Substitutions in a minibinder against a bacterial ABC transporter domain

The target is an ABC transporter domain-containing protein from Gammaproteobacteria.

Target sequence: MTATSYAPFSLTAEALVCQRHTQRLLQGVNLSVGNGDLVQVVGPNGVGKTTLLRVLAGLLPHDEGQLCWQGEPLSQQRLAFNQHLLFLGHLSGVKHELTALENLDWLMQLEGGCDEPRLVEALQRVGLAGYEDHLCQQLSAGQQRRVALARLLLTERPLWILDEPLTAIDQAGVQALEQLFQLHAARGGAVILTSHHALQSLTSLRQVEIMPPEDMLDV

Starting binder sequence: SEERREELLRRIRELRDEILRQGKGAVLYDIYEFYFGNMADELEFADDEEIEEALEDMIEILEDLAAQQ

A model of the two together, with the target as the first chain:
Amino acid sequence: MTATSYAPFSLTAEALVCQRHTQRLLQGVNLSVGNGDLVQVVGPNGVGKTTLLRVLAGLLPHDEGQLCWQGEPLSQQRLAFNQHLLFLGHLSGVKHELTALENLDWLMQLEGGCDEPRLVEALQRVGLAGYEDHLCQQLSAGQQRRVALARLLLTERPLWILDEPLTAIDQAGVQALEQLFQLHAARGGAVILTSHHALQSLTSLRQVEIMPPEDMLDV
Amino acid sequence: SEERREELLRRIRELRDEILRQGKGAVLYDIYEFYFGNMADELEFADDEEIEEALEDMIEILEDLAAQQ
């Protein structure tokens, strides 16, 4: 693996509000992320952590506040932003009728393709050696998750937004992923994540806490 | 309503075709997979209003994308 340094980038969120029906899912969230940042979004279950990650990834519109990529509104920068972003939601997102290798190949086509030896090596590194040609419908939920996580070993995108990336991963895998996040930040990438796991191996981890909306508390 | 949902889907297909014509297929695909892949599983038991709201959110994002140079 060749170490690379990423060009400067920034994602800023100021007073973000997201409301669906009569429910405020986010109320006034502030966040700034740039090269080298490791950020954990923390807060009670159901408080809007997944909603925040989706808004930051440009996949869910916000209703108030500002979300800017490189100092300009993200809504005007979607093409450039998406070329810098890797988003992994809490569901694996694998195509069950395709093999592990076919799934990873397809995911890497979104970034311009990746040769097969690198795909195979990545699958082996996430613990899927011998499973490369198995249909994903034949794999466990944890194995399907590892197919999606293999993308992290191959991507050149600098900003990673990861929703519960460590769920259904054994302790050795958790340690390996934490080291990967640390290396990514050291080369100028950034990671925004949620996790129920204690992130003991990450140095310089910054936590951004999300509080429940006040109208939920006044019930 | 079924009628409103079909209207939203028709608009999405119109935006899809325009965005593809603009050569923005990779970004379009990421948005499509989120809404019709990941979100579809979460919306399996959603009511009509929740589904329509998700489609309206998708349309807003696609309209932003289509308007970019």

Every structure and every effect on binding described here is a computational prediction, not a measurement.

What happens when the binder's Tyr29 changes to Arg and Gln68 to Glu? Tyr29, in helix 2, rests against target Trp106 and Leu110. Gln68, in the tail, hydrogen-bonds to the target backbone at Gln76, Arg78 and Leu79.

Prediction: The pair is advantageous and becomes the running best. Arg29 keeps the same neighbours, Glu68 retains the bonds to Arg78 and Leu79, and binder Lys24 and Leu65 now reach Leu79. A carboxylate may suit those backbone groups, though either substitution could be responsible.

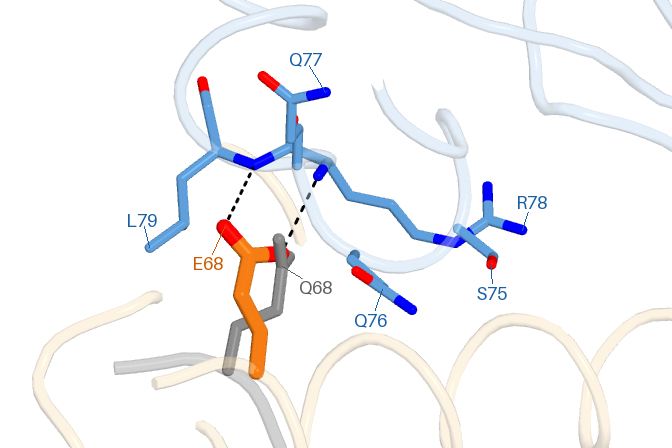
Gln68 to Glu beside target Gln76, Arg78 and Leu79, with the old side chain gray, the new one orange and the target blue. Dashes in these pictures mark polar contacts in a single prediction; the description keeps to bonds found in a majority of the models.

How does Asn38 to Glu fare? This helix 2 asparagine only grazes target Leu91 and Gly93.

Prediction: The substitution is helpful and is carried forward. Glu38 forms a salt bridge with target Arg54 and lies against Gly89 and Leu91. Extra reach and negative charge probably make the difference.

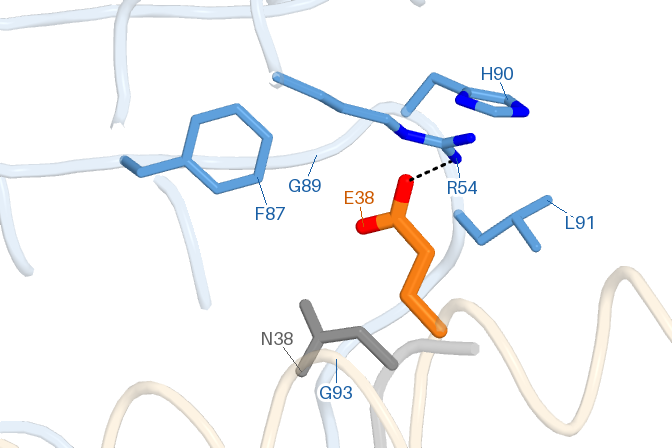
Asn38 to Glu among target Arg54, Gly89, His90 and Leu91.

What about Glu53 to Asp with Glu68 to Ala? Glu53, in helix 3, touches target Arg20 and bonds to the backbone of His21, while Glu68 holds the backbone of Arg78 and Leu79.

Prediction: This variant is harmful and is dropped. Asp53 bonds to His21 but leaves Arg20, and Ala68 only brushes Arg78. Losing the tail's hydrogen bonds is a plausible cause, although the two effects cannot be separated.

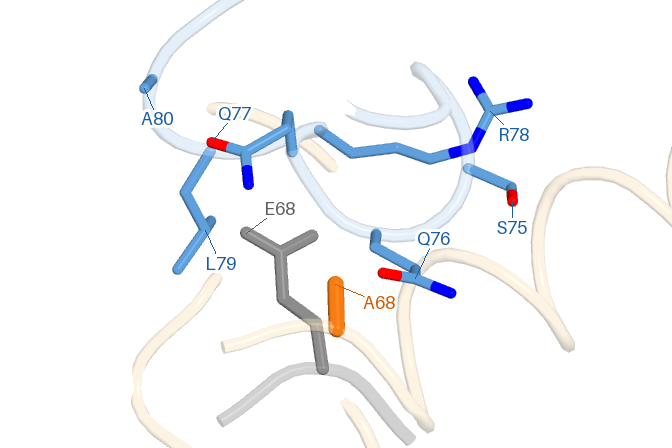
Glu68 to Ala near target Gln76, Arg78 and Leu79.

What does Glu68 to Arg do alone? The glutamate lies along target Gln76 to Leu79, accepting backbone hydrogen bonds.

Prediction: It is strongly damaging, so Glu68 stays. Arg68 makes no lasting contact, binder Lys24 and Leu65 leave target Leu79, and binder Asp30 loses its bond to target Asn82. Arginine's side chain cannot accept those backbone bonds, and target Arg78 may repel it.

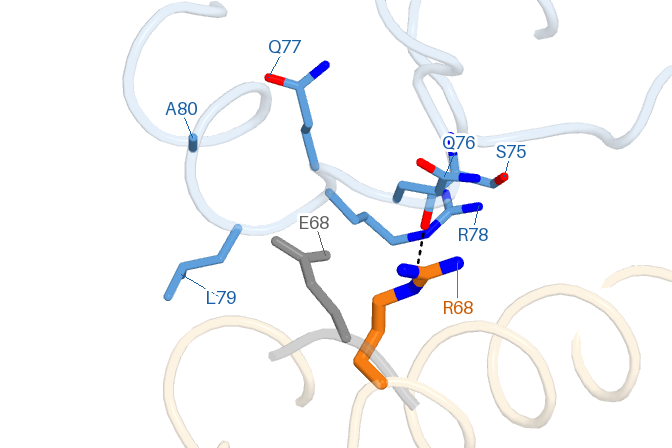
Glu68 to Arg near target Gln77, Arg78 and Leu79.

What follows from Asp30 to Met, Glu33 to Lys, Glu42 to Val and Glu60 to Gln? The first three, in helix 2, form salt bridges with target Arg157, Lys95 and Arg54 respectively. Glu60, in helix 3, touches target Pro61.

Prediction: The combination is very harmful and is discarded. The model cannot place this binder reliably, so its contacts are unknown. Removing so much negative charge opposite basic residues may explain the result, but no single substitution can be blamed.

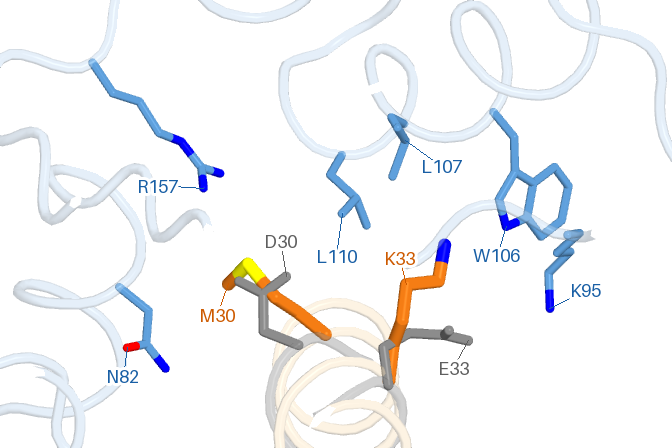
Asp30 to Met and Glu33 to Lys, with target Asn82, Lys95, Trp106 and Arg157.

What is the effect of Phe34 to Tyr? This helix 2 ring sits against target Arg54, Leu59 and Phe87.

Prediction: The change is damaging, and Phe34 remains. Tyr34 keeps those neighbours and adds a hydrogen bond to Arg54, while binder Asp64 leaves target Ser75. Burying a hydroxyl in this largely nonpolar spot may cost more than the bond repays.

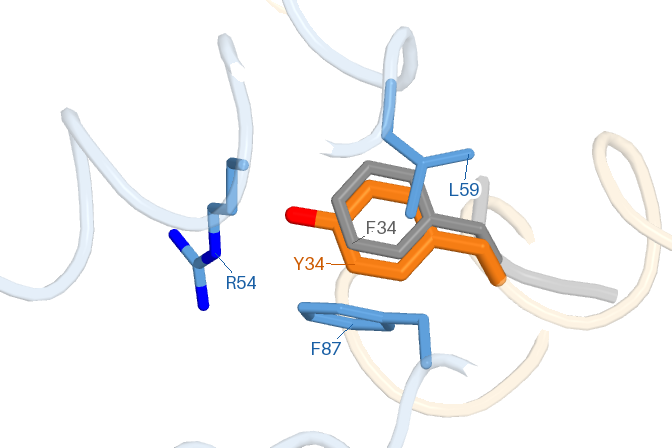
Phe34 to Tyr beside target Arg54, Leu59 and Phe87.

How do Asp30 to Phe, Phe36 to Trp, Asp41 to Glu and Ile61 to Val fare together? In helix 2, Asp30 contacts target Asn82, Leu110 and Arg157, Phe36 has no lasting partner, and Asp41 skims Leu91. Ile61, in helix 3, touches target Leu59, Leu60, Pro61 and Arg78.

Prediction: The set is advantageous, and all four enter the running best. Phe30 settles against target Leu59, Leu85 and Phe87, and Glu41 against Leu91. Trp36 stays out of contact, and Val61 keeps only Arg78. Binder Glu38 gains target His90, while binder Glu33 loses its salt bridge and Phe34 leaves target Phe87. Covering a hydrophobic patch with Phe30 is an appealing explanation, but that substitution is not tested alone.

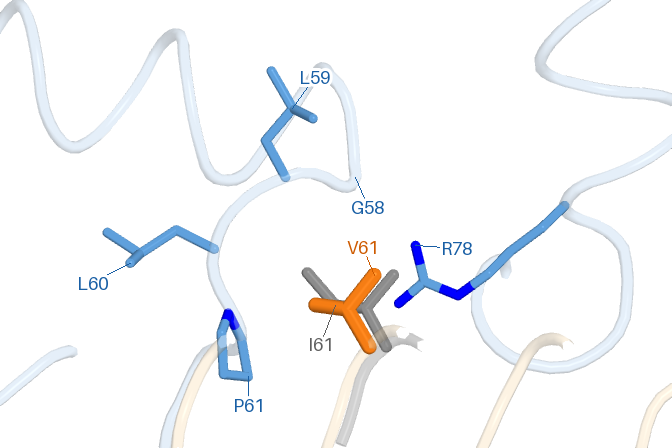
Ile61 to Val beside target Leu59, Leu60, Pro61 and Arg78.

What if the binder reverts from Val61 to Ile? The valine touches only target Arg78.

Prediction: The reversal is tolerated, with essentially no change, and Val61 is kept. Isoleucine regains target Leu59, Leu60 and Pro61, apparently to little effect. The preceding gain therefore probably comes from the other substitutions.

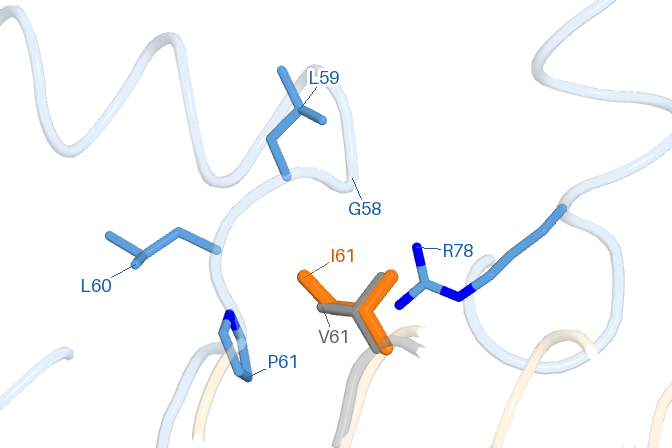
Val61 to Ile beside target Leu59, Leu60, Pro61 and Arg78.

What comes of Glu38 to Lys with Asp64 to Asn? Glu38 pairs with target Arg54 and hydrogen-bonds to His90, despite lying near Asp163. Asp64, in helix 3, pairs with target Arg78 and touches Ser75.

Prediction: The variant is severely damaging and is set aside. Lys38 puts positive charge beside Arg54, and Asn64 keeps only Ser75. Binder Val61 and Leu65 also lose target Arg78 and Leu79 respectively. Breaking the salt bridges to both arginines is the likely cause.

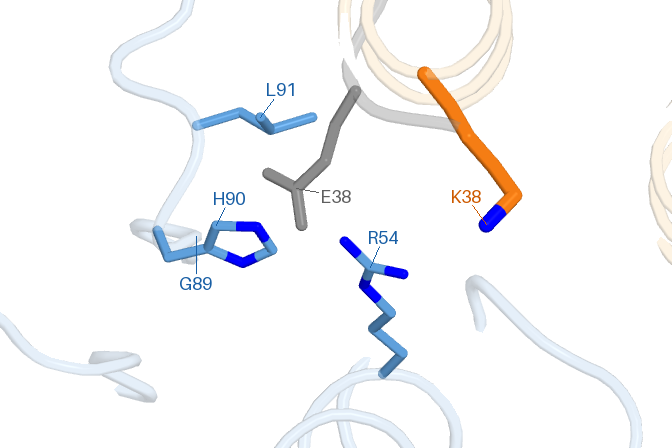
Glu38 to Lys among target Arg54, Gly89, His90 and Leu91.

What about Val27 to His, Glu33 to Leu, Glu50 to Gln and Asp64 to Asn? In helix 2, Val27 rests on target Leu79 and Asn82, and Glu33 grazes Trp106. In helix 3, Glu50 touches target His21, and Asp64 pairs with Arg78.

Prediction: Together they are very harmful, and none is kept. His27 adds a bond to Asn82, Leu33 meets Trp106 and Leu110, and Gln50 stays on His21. However, Asn64 loses the salt bridge, and binder Phe34 shifts from target Arg54 and Leu59 to Phe87. Suspicion falls on Asn64, shared with the previous variant, though neither isolates it.

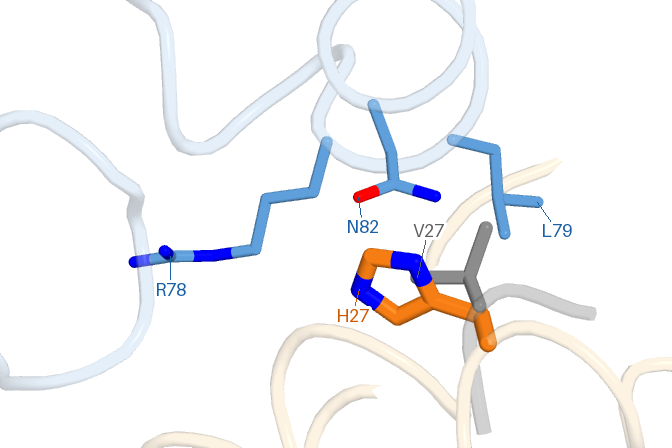
Val27 to His near target Arg78, Leu79 and Asn82.

How does the design respond to Met39 to Asn? This helix 2 methionine has only marginal contact with target Arg54.

Prediction: The substitution is strongly damaging, and Met39 stays. Asn39 is equally marginal, but neighbouring Glu38 loses its salt bridge to target Arg54 and a hydrogen bond to His90. Methionine may help position Glu38, perhaps because it suits a helix better than asparagine does.

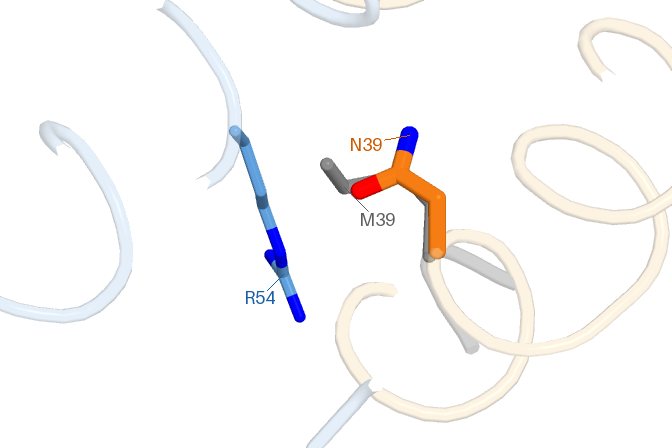
Met39 to Asn near target Arg54.

What does Leu65 to Phe do? This helix 3 leucine lies against target Arg78 and Leu79.

Prediction: It is harmful, so the running best stands. Phe65 touches the same residues, but binder Val61 loses Arg78. The bulkier ring may crowd this junction.

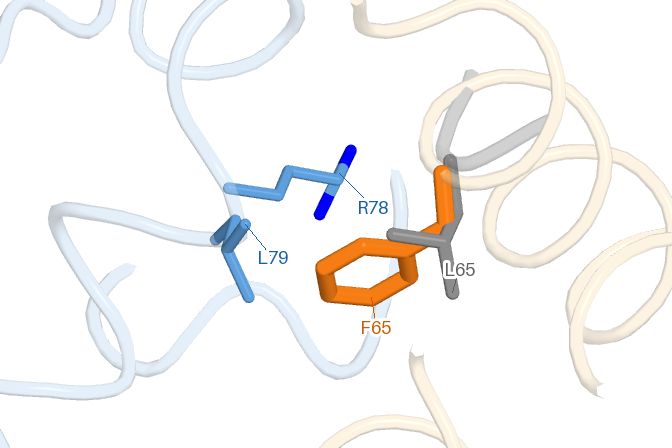
Leu65 to Phe beside target Arg78 and Leu79.

What results from Val27 to Leu, Phe30 to Tyr, Glu41 to Met and Asp57 to Met? Val27 touches target Leu79 and Asn82, Phe30 covers Leu59, Leu85 and Phe87, and Glu41 meets Leu91. Asp57, in helix 3, forms a salt bridge with target Arg20.

Prediction: The set is highly damaging and is dropped. No dependable binding arrangement emerges. A hydroxyl on the hydrophobic patch and the missing Arg20 partner are possible causes, neither established.

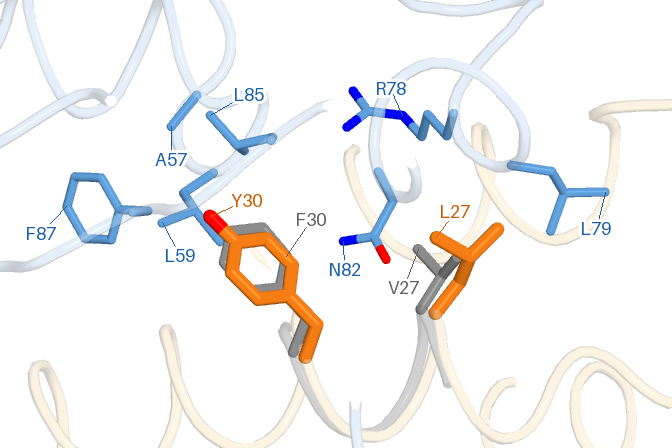
Phe30 to Tyr and Val27 to Leu, laid onto the earlier design's pose, with target Leu59, Leu79, Asn82, Leu85 and Phe87.

How does Glu60 to Tyr compare? The glutamate touches target Pro61.

Prediction: The change is harmless but brings no clear gain, so Glu60 remains. Tyr60 also rests on Pro61, suggesting that this contact does not need a charge.

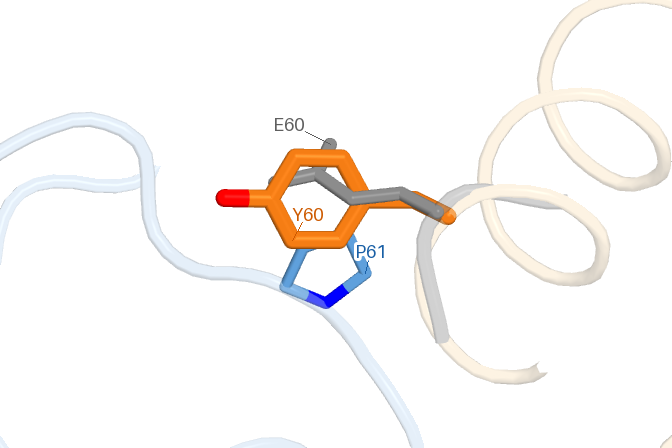
Glu60 to Tyr beside target Pro61.

What happens with Val27 to Gly, Glu33 to Leu, Glu50 to Asp and Leu65 to Met? Val27 contacts target Leu79 and Asn82, Glu33 skims Trp106, Glu50 touches His21, and Leu65 meets Arg78 and Leu79.

Prediction: This variant is very harmful and is not kept. Gly27 scarcely reaches its neighbours and Asp50 loses His21, while Leu33 meets Trp106 and Leu110 and Met65 keeps leucine's partners. Lost packing and glycine's tendency to loosen helices may both contribute. Leu33 appears in both this and an earlier damaging set, so it could also play a part.

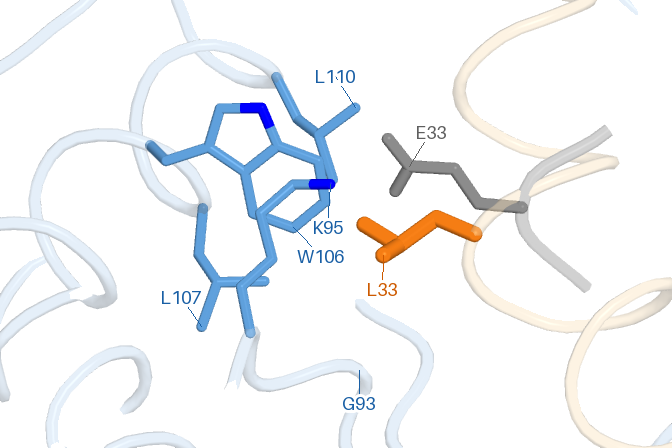
Glu33 to Leu near target Lys95, Trp106 and Leu110.

The overall best design carries Arg29, Phe30, Trp36, Glu38, Glu41, Val61 and Glu68. It is predicted to be far better than the start, with a confidently modelled interface.

Final binder sequence: SEERREELLRRIRELRDEILRQGKGAVLRFIYEFYWGEMAEELEFADDEEIEEALEDMIEVLEDLAAEQ

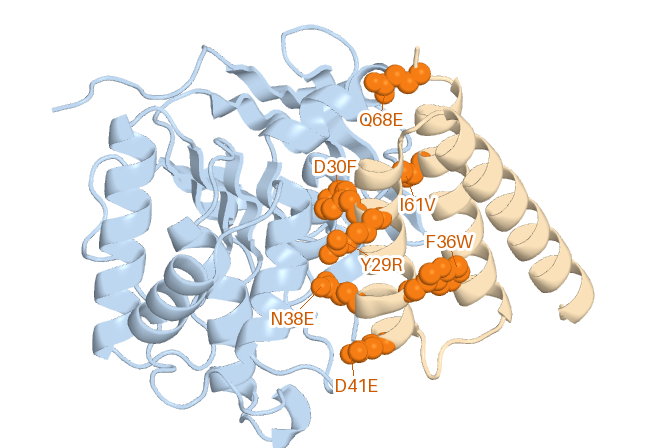
The final complex, with the target pale blue, the binder pale orange and side chains that differ from the start as orange spheres.

The predictions favor a binder that combines acidic anchors with well-fitted hydrophobic side chains. Single substitutions support Glu38 facing target Arg54, Met39 beside that glutamate, and Glu68 at the backbone of target Arg78 and Leu79. They also favor Phe34 against target Leu59 and Leu65 against Leu79. Evidence from combined substitutions is less direct, but points to Phe30 on target Leu59, Leu85 and Phe87, Val27 on Leu79, and Asp57, Glu42 and Asp64 paired with target Arg20, Arg54 and Arg78 respectively. Binder position 60 accepts Glu or Tyr, and position 61 Val or Ile.

The predictions argue against positive charge at binder positions 38 and 68, Tyr at 34, Asn at 39, Phe at 65, and removing acids that face the target's arginines.